# Side-chain swaps in a nanobody against a rhodanese domain-containing protein

The target, a rhodanese domain-containing protein from Triparma: MSFQCPPNDAQQLLSSPGHVYLDVRTSSEFEAYHVPGSFNIPCFETGGGYGLEPVEEFVENVRETFGDPDMAPTFIVGCKIGQRSLAGMGRLRDVGYNAVNLDGGIDTWAAMGLPIEYVEAEGGNADDLFL

The starting nanobody: EVQLVESGGGQVETGGSLRLSCQASGSISSINLMAWFRQRPGKEREFVATIFNFIDVTTYGSSVKGRFTISRDNAKSTVYLQMNSLKPEDTAVYYCYAKLYRSESWGQGTQVTVSS

A model of the two together, with the target as the first chain:
Amino acid sequence: MSFQCPPNDAQQLLSSPGHVYLDVRTSSEFEAYHVPGSFNIPCFETGGGYGLEPVEEFVENVRETFGDPDMAPTFIVGCKIGQRSLAGMGRLRDVGYNAVNLDGGIDTWAAMGLPIEYVEAEGGNADDLFL
Amino acid sequence: EVQLVESGGGQVETGGSLRLSCQASGSISSINLMAWFRQRPGKEREFVATIFNFIDVTTYGSSVKGRFTISRDNAKSTVYLQMNSLKPEDTAVYYCYAKLYRSESWGQGTQVTVSS
């Protein structure tokens, strides 16, 4: 049983309190373009030689960023076409996070005319007075 | 390391309001999130509210949603908990919490007492 969310429904949810677009594509894919306001934690990355391999620490990385499930937001999990993010969503739900999958991924999101950011910003990980 | 200092606790009547403050110092640029927890008499410490550093998102425990609001003032390195419509069940020691990569910090706590 999948928890699929079409892009227009995802956009509506993301305007609600307590929701985050979690982009589980590779770091390189995210840096090229992404949904505005999304946060990147890859669930697959390039391994030691070729191809994409599961990131064993994916759930730990989410926990380090967003805390334990009871304090974390609900995730809209997205990748390019919705397949990697379905696996990532499953891993998060197995440990108690609230998560749904972006049906069709960022490709469908973009095809429907929803906003895309093309940014090589340093600021997302940089300091401010509170960070 | 990060040090957290809570203030603003006290005694208030049912239906009243209080605002708690938590000032952070030290390696504050490393904080991923800040939160409030509370420990009611005879109970384990429980989650109240979270605010995240890199995204404008807040989350709340079910018993406080709609009554409590977490917010921040970046210029003062301070997180607040606005507590409205207080009930006797909200009587607890409230703790500020910060999560960093592979570590966490807790404040010493501030007492909130809601009288009938």

The site combines a largely helical stretch of the target, including E64, F66 and M71, with nearby strand and loop residues such as G18, V20, F39 and P73. The nanobody meets it with its binding loops (CDR1 to CDR3) and part of its framework. Residues are numbered sequentially along each chain, without an antibody numbering scheme.

All structures and effects on binding here are computed predictions, not measurements. Each candidate is made from the best design so far and compared with it.

## CDR2 at the target's F66 and M71

Q: Binder T50 lies against target M71 and hydrogen-bonds to its backbone, while binder F52 rests on target F66 and P73. What does T50M/F52I do?

A: It ranks far lower, and the prediction cannot place the binder reliably. Losing both a hydroxyl and an aromatic ring may be responsible, but this candidate cannot separate the two.

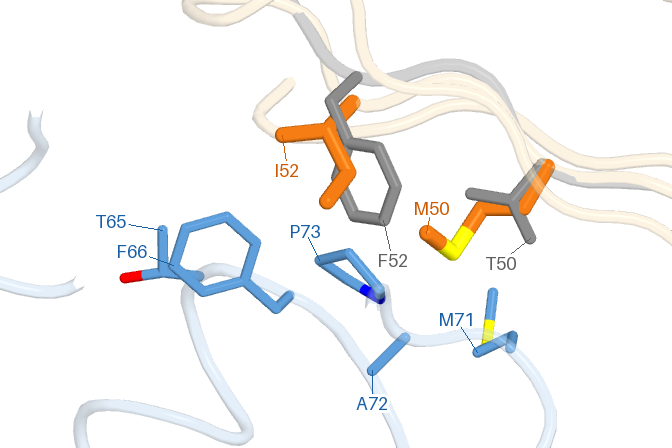
T50M/F52I laid onto the earlier pose near target F66, M71 and P73, with old side chains gray, new ones orange and target residues blue. The close-ups each come from a single predicted structure, whose polar contacts are dashed; the text goes by what most predictions agree on, which may be fewer bonds.

Q: How does F52V fare, changing only the binder ring that contacts target F66 and P73?

A: It comes out far behind, with no dependable binding position. Valine is hydrophobic too, but probably too short to span the surface the ring covers.

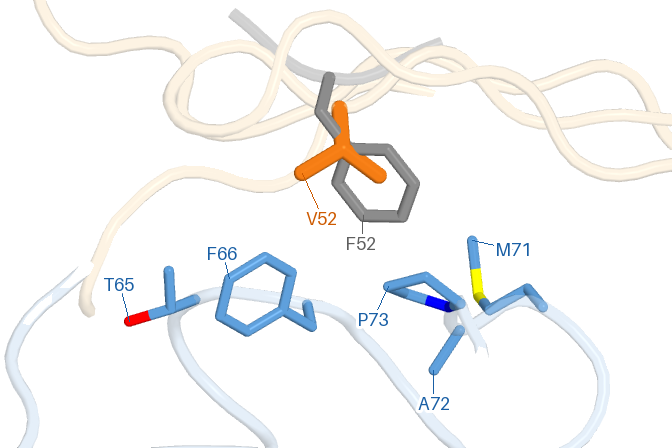
F52V laid onto the earlier pose, beside target F66, A72 and P73.

## CDR1 and CDR3 at the edge of the site

Q: Binder S30, in CDR1, makes no lasting contact with the target. What happens with S30I?

A: The candidate ranks higher and becomes the best design so far. I30 makes no lasting contact either, so the contacts do not explain the gain.

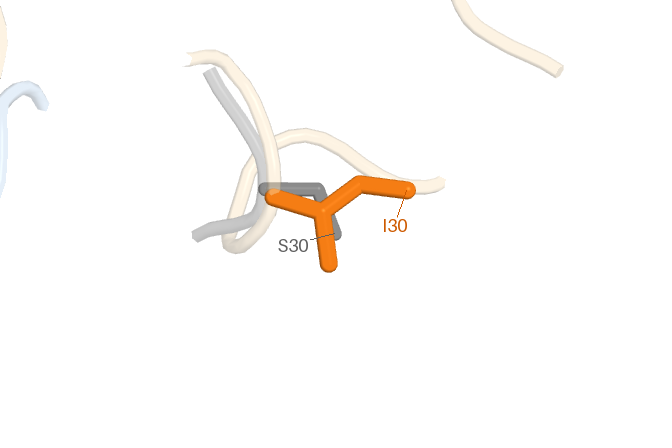
S30I, with no target residue close enough to be drawn.

Q: In the binder's CDR3, L100 grazes target E64 and Y101 leans against it. What about L100M/Y101R?

A: It comes out ahead in the prediction, and both swaps are carried forward. M100 and R101 only brush E64. A positive charge near that glutamate could help, but no new salt bridge appears, and neither swap can be credited alone.

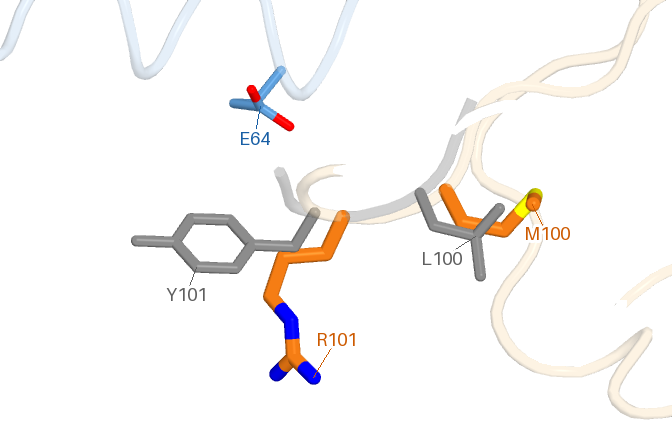
L100M/Y101R beside target E64.

## CDR2 at the target's strands

Q: Binder F54 now touches target F39, T65 and F66. Where does F54I rank?

A: Far lower. I54 keeps F39 but trades T65 and F66 for target D127. Elsewhere, binder I28 meets target F130, and binder M34 meets L129 and F130. These contacts with the target's tail apparently do not replace a ring that links strand and helix.

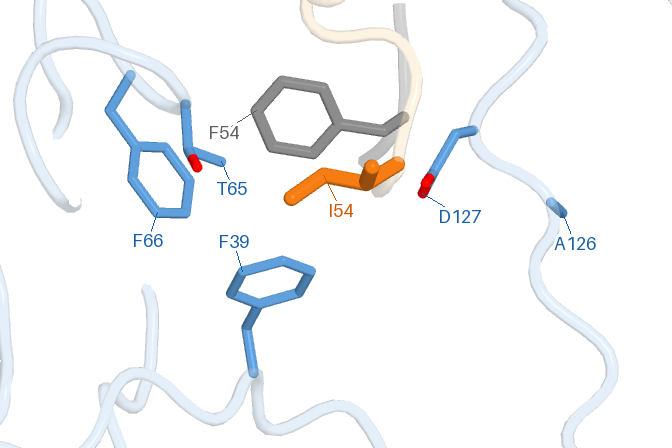
F54I with target F39, T65, F66, A126 and D127.

Q: Binder I55 sits against target V20. What does I55V, shorter by one carbon, change?

A: This candidate ranks higher and is the new best design so far. V55 keeps V20 and also touches target F39. The smaller branched side chain may let the loop settle more snugly against these hydrophobic residues.

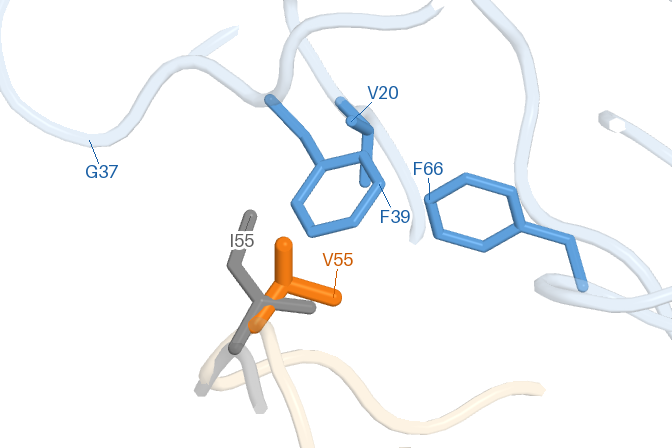
I55V among target V20, G37, F39 and F66.

## Around the target's helical stretch

Q: Binder T50 contacts target M71 and hydrogen-bonds to its backbone. What is the effect of T50I alone?

A: The design falls far behind, and its placement becomes uncertain. Isoleucine branches like threonine but is larger and has no hydroxyl, so the lost hydrogen bond, crowding or both are likely causes.

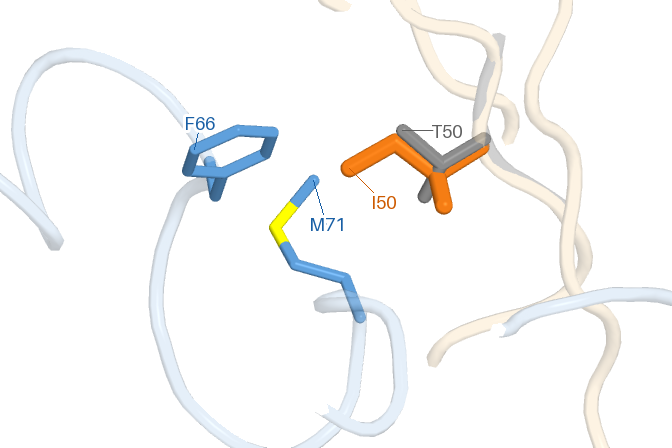
T50I laid onto the earlier pose, next to target F66 and M71.

Q: Binder N32, in CDR1, hydrogen-bonds to the backbone of target E64 and touches T65. How does N32D compare?

A: It ranks far lower, with no convincing complex. Aspartate has nearly the same shape, but it cannot donate a hydrogen bond as the amide can, and it brings negative charge toward a glutamate. Either could be costly.

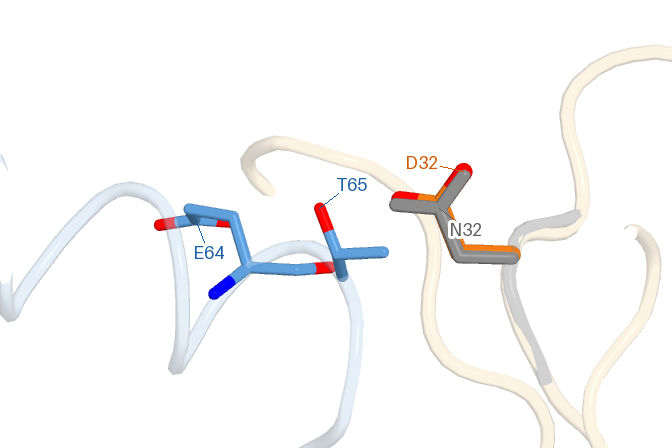
N32D laid onto the earlier pose, by target E64 and T65.

Q: N32Y/A35R changes that same contact with target E64 and T65, along with binder A35, which just reaches target M71. What follows?

A: The candidate comes out far behind and finds no reliable position. Tyrosine removes the compact amide, and arginine puts a long, charged side chain near a hydrophobic contact. Both are plausible problems, and their shares are unknown.

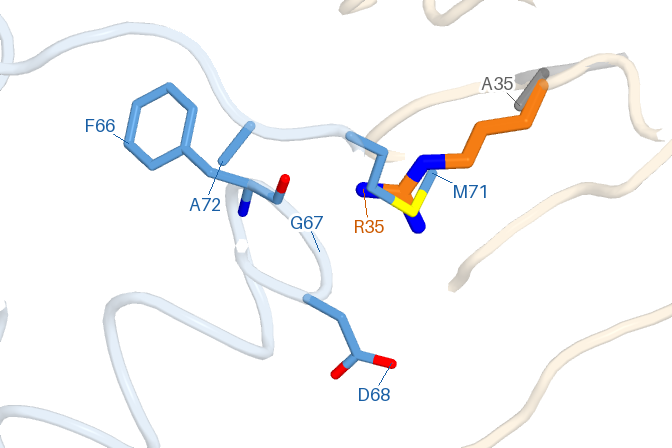
A35R laid onto the earlier pose, near target F66, D68 and M71.

Q: Binder F52 now covers target F66, A72 and P73. What does F52D do?

A: It ranks far lower, and the binder docks differently. D52 touches target P36 and G37, hydrogen-bonds to the G37 backbone and lies near the like charge of target E117. A small, charged group presumably cannot stand in for the ring on its hydrophobic patch.

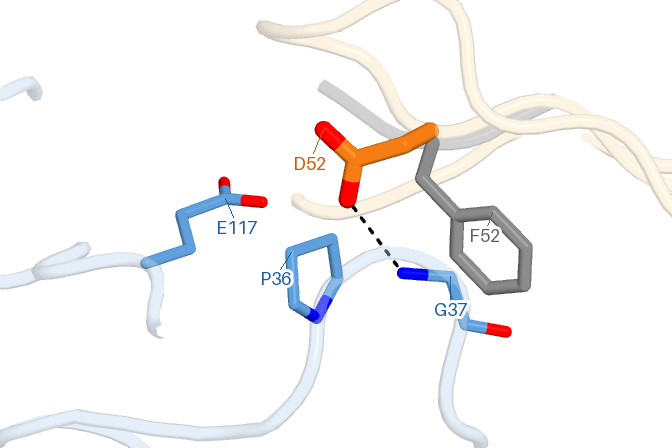
F52D with the old binder laid onto the new pose, near target P36, G37 and E117.

Q: Binder N32 touches target T65 and bonds to E64, to which the backbone of binder R102 also hydrogen-bonds. How does N32D/R102H fare?

A: It lands far behind in the prediction, without a trustworthy arrangement. N32D alone does the same, so this says little about histidine, except that it does not rescue the design.

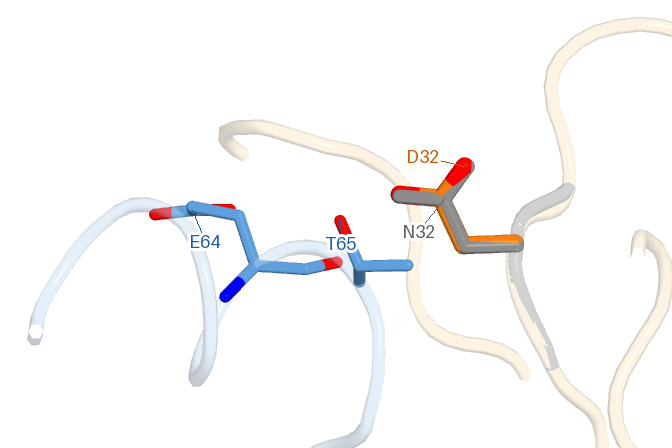
N32D laid onto the earlier pose, with target E64 and T65.

Q: T50F/F52A moves the aromatic ring along the binder's CDR2, replacing the threonine at target M71 and the phenylalanine over F66, A72 and P73. What is the result?

A: The candidate ranks far lower, and no clear binding mode emerges. A ring at 50 probably cannot fill the space left at 52, and it also removes the hydroxyl. The two effects are not separated.

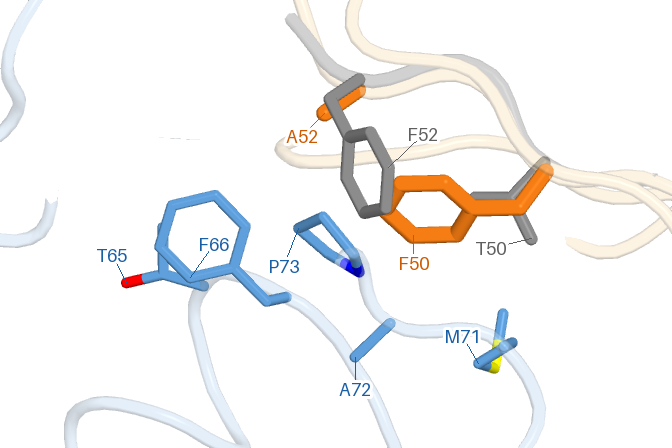
T50F/F52A laid onto the earlier pose, near target F66, M71, A72 and P73.

Q: Binder K99, in CDR3, lies along target E64 and forms a salt bridge with it, but is also near the like charge of target R63. What does K99S bring?

A: A large drop in rank, with the binder's position in doubt. Serine is short and uncharged, so losing the salt bridge and the contact along E64 seems to outweigh any relief from R63.

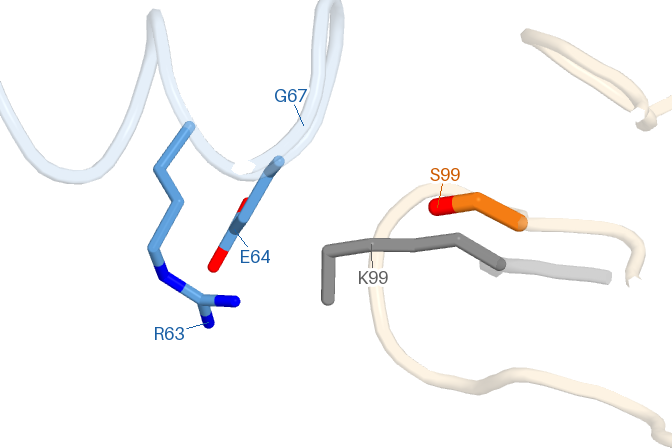
K99S with target R63, E64 and G67.

## CDR2 around the target's G18, V20 and P73

Q: Binder F54 now contacts target F39 and T65, and binder V57 contacts target G18 and V20. Where does F54W/V57T stand?

A: It comes out far behind. W54 keeps F39 but loses T65. T57 stays against G18 and hydrogen-bonds to its backbone but loses V20, while binder T58 gains a backbone-to-backbone hydrogen bond with G18. The new bonds apparently do not repay the lost packing, though neither swap can be blamed alone.

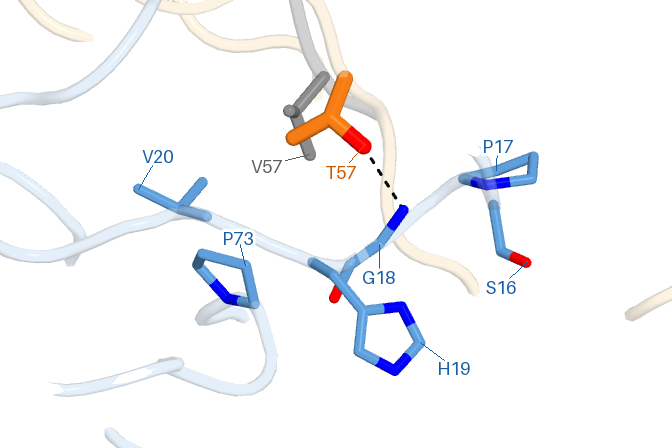
V57T near target G18, H19, V20 and P73.

Q: Binder T59 hydrogen-bonds to the backbone of target M71 and rests against P73. What happens with T59R?

A: It ranks far lower, and the modelled placement is unreliable. Arginine can donate hydrogen bonds, but it is probably too long to make this close one and to fit beside the proline.

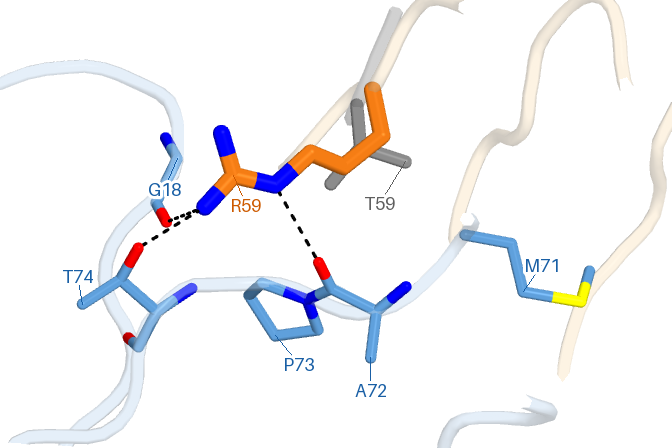
T59R near target M71, A72 and P73.

Q: Binder V55 touches target V20 and F39, and binder V57 touches target G18 and V20. How does enlarging both, with V55I/V57F, turn out?

A: The candidate falls far behind, with no well-supported complex. Earlier designs dock with I55, so crowding by F57 is the likelier cause, although that swap is not tested alone.

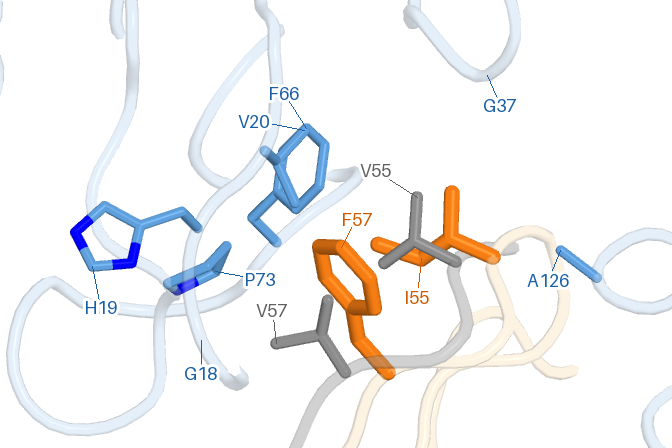
V55I/V57F laid onto the earlier pose, near target G18, V20 and F66.

## What the target wants

The best design overall carries S30I/I55V/L100M/Y101R. It ranks far higher than the start, and its interface is predicted with confidence.

Its sequence: EVQLVESGGGQVETGGSLRLSCQASGSISIINLMAWFRQRPGKEREFVATIFNFVDVTTYGSSVKGRFTISRDNAKSTVYLQMNSLKPEDTAVYYCYAKMRRSESWGQGTQVTVSS

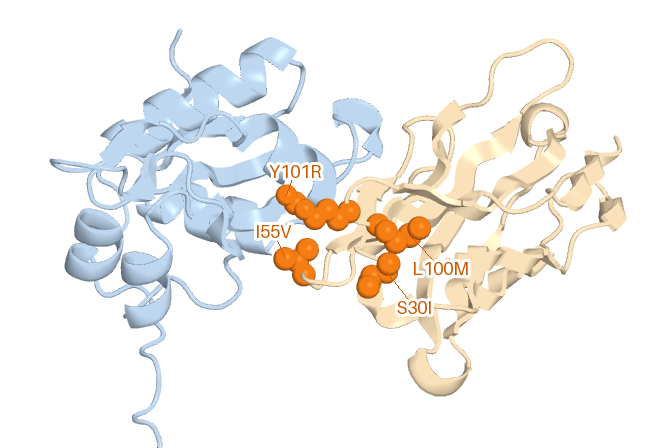
The final complex, with the target pale blue, the binder pale orange and side chains that differ from the start as orange spheres.

The predictions favor a hydrophobic core with short polar anchors. On the binder, they favor phenylalanine at 52, over target F66, A72 and P73, and at 54, against target F39 and T65. Small hydrophobic valines suit binder positions 55 and 57, beside target V20. Binder L33, F37, F47 and Y97 surround target M71, though no swap tests them.

Binder T50 and T59 supply compact hydroxyl groups to the backbone of target M71. Target E64 appears to want a neutral hydrogen-bond donor at binder 32 and a long, positive side chain at binder 99.

The predictions argue against shrinking the CDR2 rings, enlarging the threonines, placing acids at 32 or 52, or giving up the charge at 99. The predicted gains come from a slight trim at binder 55 and from swaps at the edge of the site, at 30 and at 100 and 101 together, while the central contacts stay intact.